# A minibinder at the edge of a pentapeptide repeat protein

A phenylalanine on an exposed β-strand sits at the centre of this site on a pentapeptide repeat-containing protein from Christiangramia.

Target sequence: MGLSFDQCEMFGFNFKAQNGIFDHSSFYKVRLPGFQAQNCSFKNVDFTEAILKEAHFKGSDFTNAIFERTELEKADLLNTSNLRLDPEVNLIKQAKLDLEALPGLLTKFSLNIKQ

Starting minibinder, 94 residues: SNFRLEVDYGEDEDDVIVVEFDPDDLDAAEKALEEAEKKLKKTKKLSEEEKEKLLKFIKKPVYSVLFQKVLKDPELKKKFEKYLESVIEALKEN

Predicted structure:
Amino acid sequence: MGLSFDQCEMFGFNFKAQNGIFDHSSFYKVRLPGFQAQNCSFKNVDFTEAILKEAHFKGSDFTNAIFERTELEKADLLNTSNLRLDPEVNLIKQAKLDLEALPGLLTKFSLNIKQ
Amino acid sequence: SNFRLEVDYGEDEDDVIVVEFDPDDLDAAEKALEEAEKKLKKTKKLSEEEKEKLLKFIKKPVYSVLFQKVLKDPELKKKFEKYLESVIEALKEN
């Protein structure tokens, strides 16, 4: 069962969430610059073509989330878990990342990374 | 930690819906949703269609949190029964 958040004209405004669960939702093409979602779960969420510039995702879980053509410039992604996205097809300039998140940006290369 | 969702739906400082509750307290969650619905019904800044969509948007993450708690706590499971129809409706994808 999933939730759809792709109604950005209806929500032409911001929202903030803490400790929420958005698992299996779609954020397809949503426009939420500055979206605040600290310590939230986004397991199996579709962020394809979402605009999330300067979003605050600190502490959030992205297990099996989909990022395709997602705008995440300057997003705070510190202390996130299971972040996997291709930097060549997503906009992540100046995003804040832990070093531990970097292997998830390289998955398309099938590297053998020992930690 | 409390669930918290804040939605700004207008330009005035008071044009905000706040839903906040302890996920272990199902009655608090119900009250928070009732207050959100009451406020949305009163505003003239949103169409009836927008109110319905916003209320649906608010209910889904709330019931997702409550459902996860119920799966892990048998006592909450007993209380959950009175919300079951609402959870099913809120999680529908139609």

All structures and effects described here are predictions, untested by experiment.

The binder's first strand pairs with target Asn14 to Gln18, and its second helix lies across target Phe13, Phe15, Ile21 and Phe22. Each candidate carries substitutions in the parent sequence, the best binder so far. Residues belong to the binder unless marked as the target's.

## The second helix and its neighbours

Provided Asn2 to Glu, Leu54 to Val and Phe57 to Ile are present, the binder's hold is predicted to loosen. In the parent, Asn2 makes a backbone hydrogen bond to target Asn19, while the two helix residues cover target Met10, Phe13 and Phe15. The candidate cannot be placed reliably; smaller, β-branched side chains may cover this patch poorly.

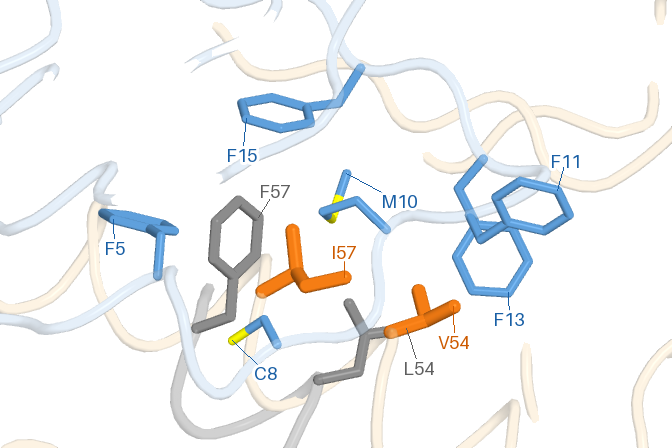
Phe57 to Ile and Leu54 to Val near target Met10, Phe13 and Phe15, with old side chains gray, new ones orange and target residues blue. The close-ups each come from a single predicted structure, whose polar contacts are dashed; some don't hold up in repeat predictions, and the text doesn't count them.

Relative to the parent sequence, Ser64 to Ile with Glu93 to Asn weakens the modelled interaction. Ser64 originally rests against target Ile21, and Glu93, in the third helix, against target Gly2. No dependable arrangement emerges, possibly because isoleucine crowds position 64.

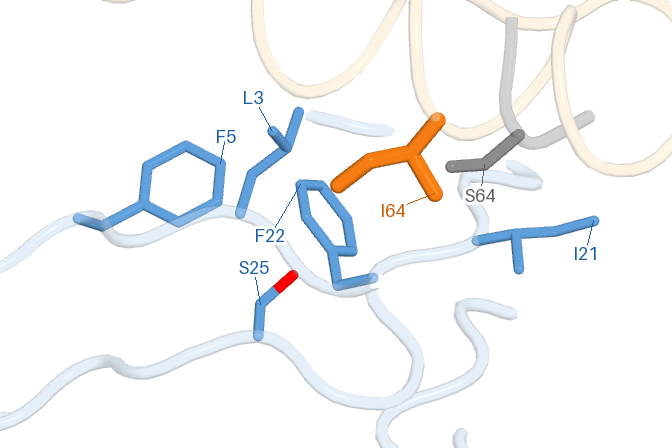
Ser64 to Ile near target Ile21 and Phe22.

Predicted binding after Tyr9 to Phe, Ser64 to Ala and Glu93 to Lys is on par with the parent, which is retained. Alanine still meets target Ile21, but loop residue 9 only grazes target Phe13 and residue 93 leaves target Gly2. A new contact between Lys53 and target Phe11 may compensate.

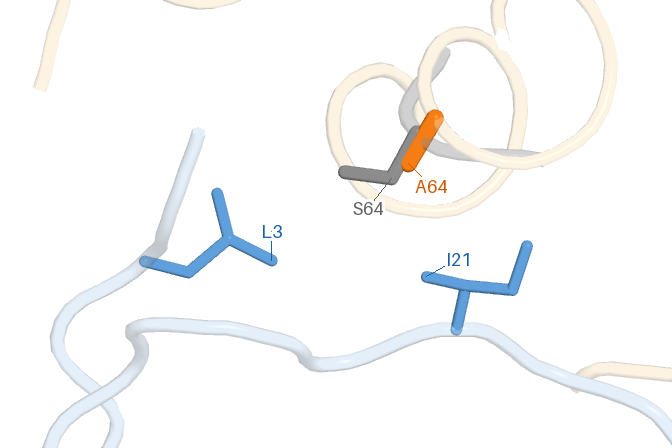
Ser64 to Ala near target Leu3 and Ile21.

## The paired strand

The likely effect of Glu6 to Lys with Leu54 to Asn is much weaker computed binding. Glu6 pairs backbones with target Lys16 and lies against it, so lysine would bring like charges together. Asparagine would also put a polar group against target Met10 and Phe13. Either could explain why the complex becomes uncertain.

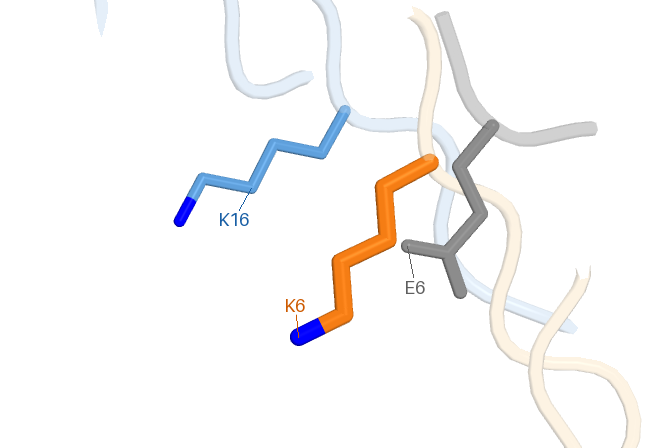
Glu6 to Lys beside target Lys16.

With Asn2 to Ser, Leu5 to Gln and Asp8 to Phe, the hold is expected to loosen. The original residues meet target Asn19, Phe15 and Asn14 respectively. The new contacts are unresolved, but polar glutamine seems a poor partner for an aromatic ring.

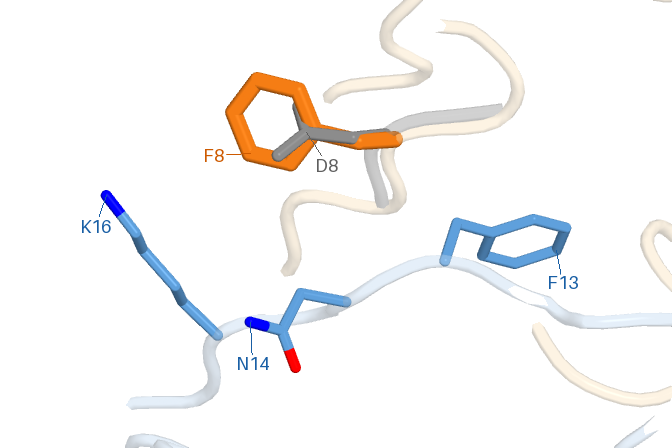
Asp8 to Phe, overlaid on the earlier pose, near target Phe13, Asn14 and Lys16.

Together, Phe3 to Tyr, Glu6 to Asn and Glu93 to Asp make the predicted interaction far weaker. They add a hydroxyl near target Gly20, remove a negative charge beside target Lys16 and shorten the side chain at target Gly2. Without a trustworthy complex, the cause remains open.

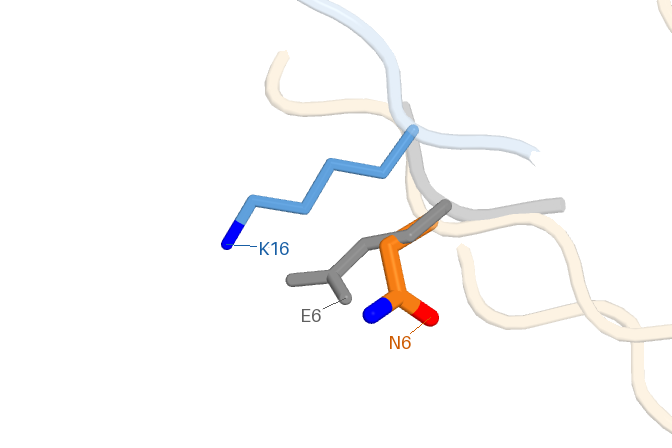
Glu6 to Asn, overlaid on the earlier pose, beside target Lys16.

Modelled binding after Asn2 to Gln and Phe3 to Tyr is worse than the parent's. The original pair meets target Asn19 and Gly20, where the lack of a side chain lets a ring approach closely. The larger replacements may fit less well, though their placement is uncertain.

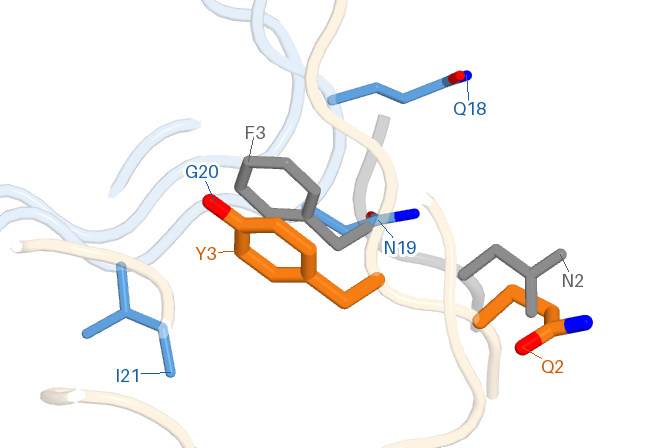
Phe3 to Tyr and Asn2 to Gln near target Asn19 and Gly20.

## Along the helical face

The likely effect of Gln68 to Asn with Leu71 to Lys, both in the second helix, is stronger predicted binding. The shorter amide still touches target Ile21, and position 71 has no lasting target contact before or after, so the contacts do not explain the gain. This candidate becomes the parent sequence.

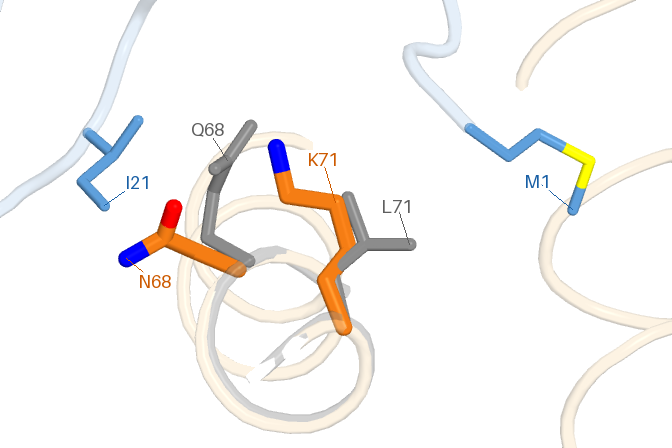
Gln68 to Asn and Leu71 to Lys, with the old binder overlaid on the new pose, near target Met1 and Ile21.

With Phe57 to Leu and Leu84 to Gly, the computed hold stays about the same, and neither is kept. Leucine retains target Met10 and Phe15 but gives up target Cys8, suggesting that an aliphatic group can do much of the ring's work. Position 84, in the third helix, loses a glancing contact with target Met1, and Ser64 leaves target Ile21.

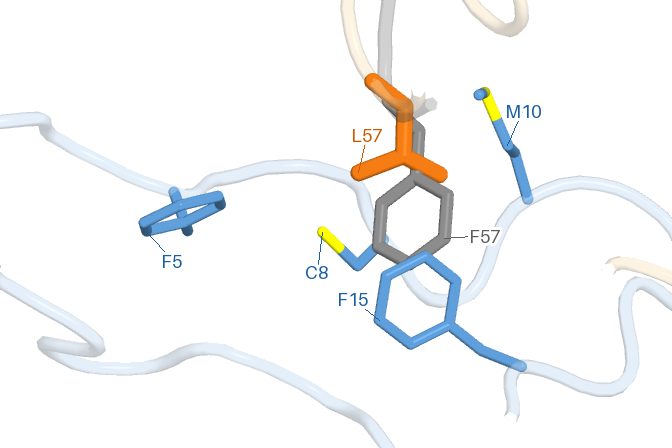
Phe57 to Leu near target Cys8, Met10 and Phe15.

Relative to the parent sequence, Phe3 to Ser, Arg4 to Trp and Phe57 to Leu weaken the predicted interaction. Serine hydrogen-bonds to the backbone of target Asn19, and tryptophan spreads over target Lys16 to Gln18 while preserving the strand pairing. However, the ring on target Gly20 is gone, and residue 57 trades target Met10 and Phe15 for target Phe5 and Phe13. The added contacts apparently do not repay those losses.

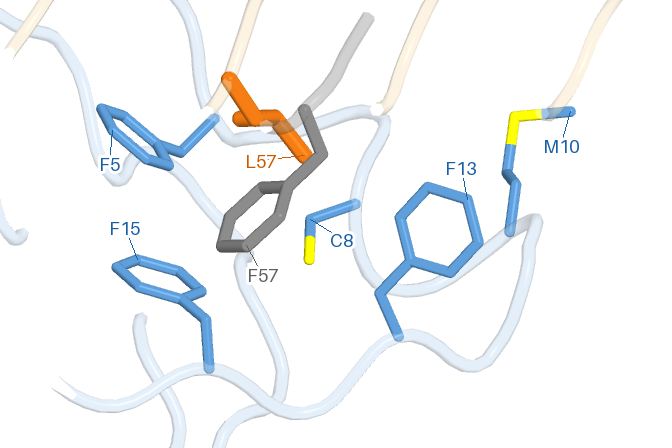
Phe57 to Leu among target Phe5, Cys8, Phe13 and Phe15.

Computed binding after Leu54 to Ala and Ser64 to Lys is worse than the parent's. Alanine still reaches target Phe13, and lysine keeps target Ile21 while adding a hydrogen bond to the backbone of target Asp23. Yet Val7 loses target Phe15 and Phe57 loses target Met10, which suggests looser hydrophobic packing.

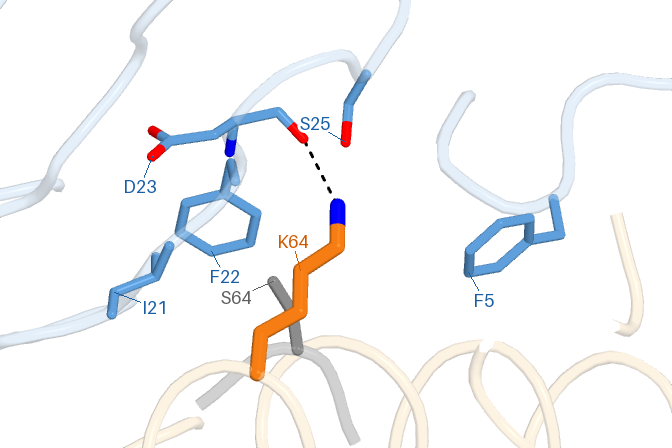
Ser64 to Lys near target Ile21 and Asp23.

## Where strand and helix share the aromatic patch

The expected effect of Leu5 to His, Leu54 to Met and Asn68 to Leu is much weaker binding. The parent residues touch target Phe15, Phe13 and Ile21 respectively, and the candidate finds no convincing fit. Histidine, like glutamine earlier, may be too polar for position 5.

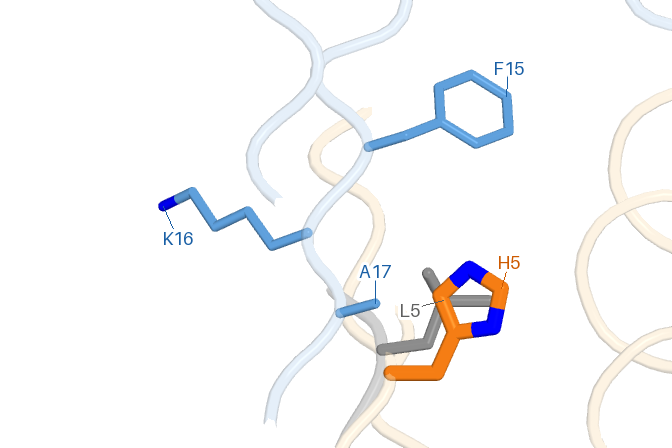
Leu5 to His near target Phe15 and Ala17.

Provided Leu5 to Tyr, Val7 to Trp and Lys60 to Ile are present, the modelled hold loosens greatly. In the parent, both strand residues meet target Phe15, and Lys60 lies against target Phe5. The new geometry is unreliable, but two bulky rings could force the paired strands apart.

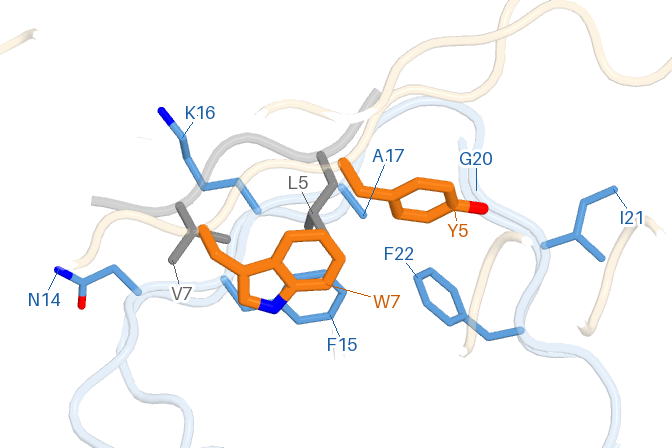
Leu5 to Tyr and Val7 to Trp near target Phe15, Ala17 and Phe22.

Compared with the parent, Asn2 to Lys, Glu6 to Asp and Val7 to Ala make the predicted interaction weaker. Backbone bonds to target Asn19 and Lys16 survive, while Leu54 gains target Phe15 and Glu93 gains target Leu3. Alanine keeps target Phe15 but no longer reaches target Phe13, one plausible cost.

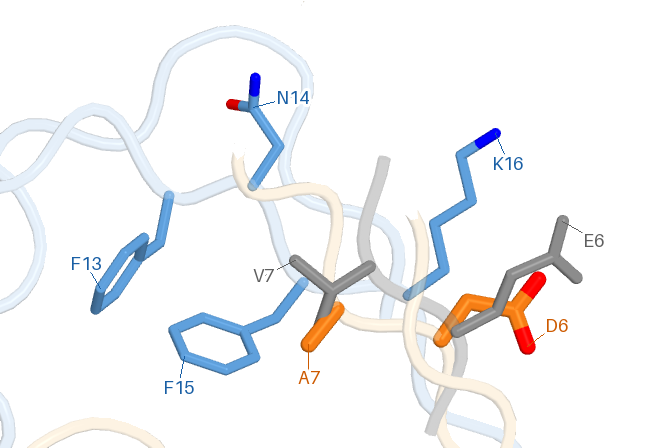
Glu6 to Asp and Val7 to Ala opposite target Phe13 to Lys16.

## The flanking loops

Predicted binding after Lys60 to Val and Phe67 to Trp, both in the second helix, falls below the parent's. Valine keeps target Phe5 and adds target Leu3, but tryptophan abandons the old ring's contacts with target Met1 and Gly2. Leu5 also slips off target Phe15, so the disturbance may extend to the strand.

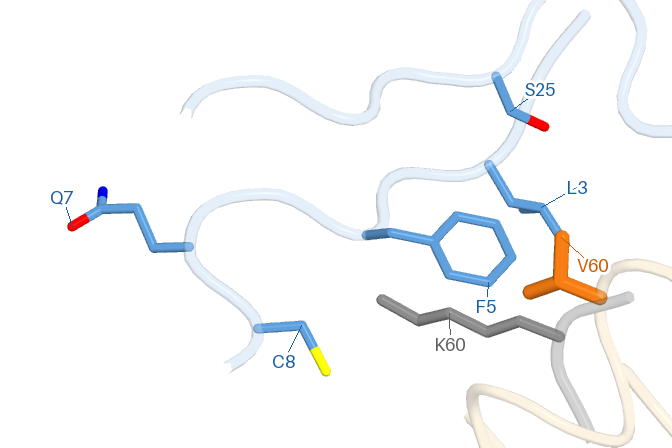
Lys60 to Val near target Leu3 and Phe5.

The likely effect of Ser1 to Asp, Asp8 to Ser and Pro61 to Leu is far stronger computed binding. Residue 1 still grazes target Asn19, and residue 8 still pairs with target Asn14. Leucine spans target Phe5 and Phe22, where proline met only the latter, and restores a backbone NH to the helix. This may drive the gain, although no candidate isolates it. Lys53 also engages the target's Cys8 to Phe11 loop, while Tyr9 and Leu46 release target Phe13 and Ser64 leaves target Ile21. All three substitutions are carried forward.

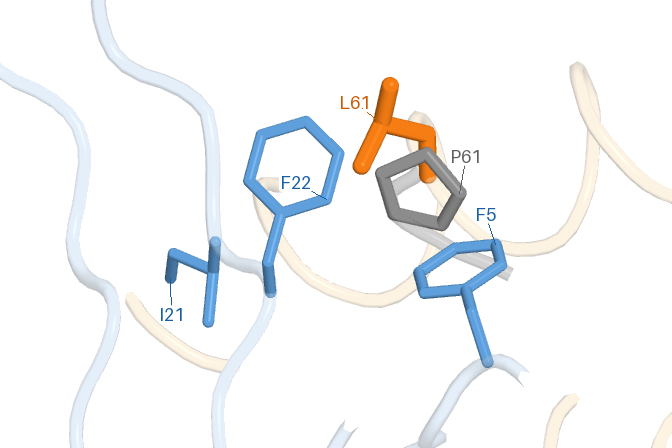
Pro61 to Leu near target Phe5 and Phe22.

With Val70 to Ser, the hold is predicted to tighten. Neither side chain at this second-helix position steadily touches the target, so the effect is presumably indirect. Phe3 gains target Phe22, Leu5 moves from target Phe15 to Ala17, and Tyr9 regains target Phe13, while Lys53 loses its bond to target Cys8 and its packing against target Glu9. Serine joins the parent sequence.

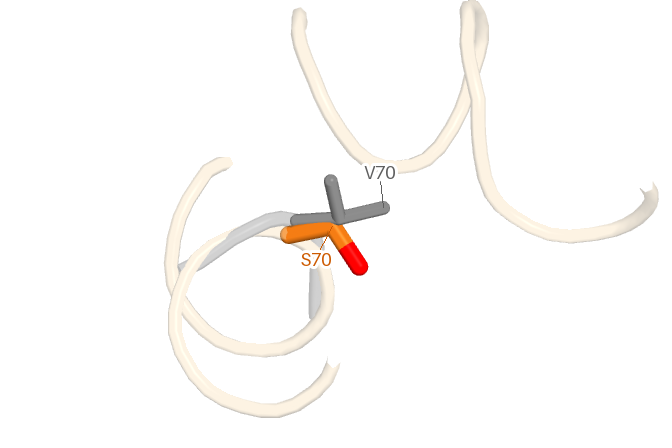
Val70 to Ser, with the old binder overlaid on the new pose and no target residue close enough to draw.

Relative to this parent, Phe3 to Leu, Glu6 to Tyr and Ser8 to Phe make the modelled interaction far weaker. Backbone pairing with target Asn14 and Lys16 persists, but leucine only skims target Gly20, and both it and Val65 lose target Phe22. The negative charge beside target Lys16 also disappears. Strand pairing alone appears insufficient.

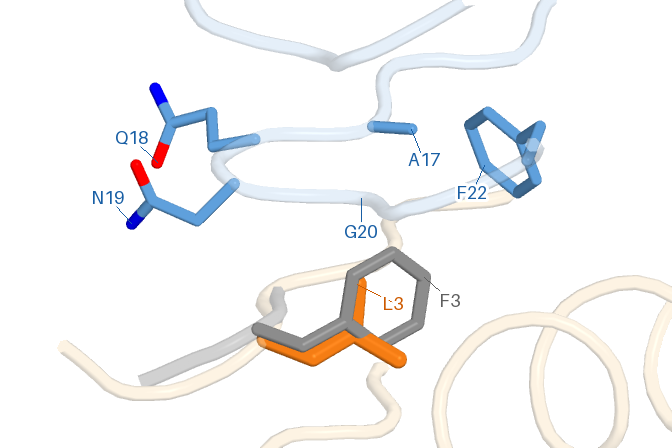
Phe3 to Leu near target Gly20 and Phe22.

## The interface as a whole

The best design, predicted to bind far better than the start, carries Ser1 to Asp, Asp8 to Ser, Pro61 to Leu, Gln68 to Asn, Val70 to Ser and Leu71 to Lys.

Final sequence: DNFRLEVSYGEDEDDVIVVEFDPDDLDAAEKALEEAEKKLKKTKKLSEEEKEKLLKFIKKLVYSVLFNKSKKDPELKKKFEKYLESVIEALKEN

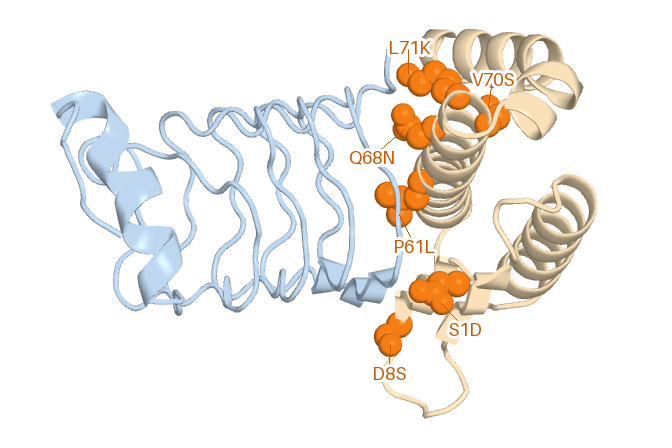
The final complex, with the target pale blue, the binder pale orange and side chains that differ from the start as orange spheres.

The predictions favor a strand that pairs through positions 4, 6 and 8, with Phe3 over target Gly20 and Phe22, medium-sized aliphatic residues at 5 and 7, and glutamate at 6 beside target Lys16. On the helix, they favor hydrophobic Leu54, Phe57 and Leu61 against the target's phenylalanines, a small residue at 64, and Asn68, which in the final model hydrogen-bonds to the backbone of target Ile21 and Asp23.

Because most substitutions come in groups, the cautions are provisional. The predictions disfavor polar or bulky residues at 5, replacement of Asn2, Phe3, Glu6, Val7 or Leu54, phenylalanine at 8, and large side chains at 64.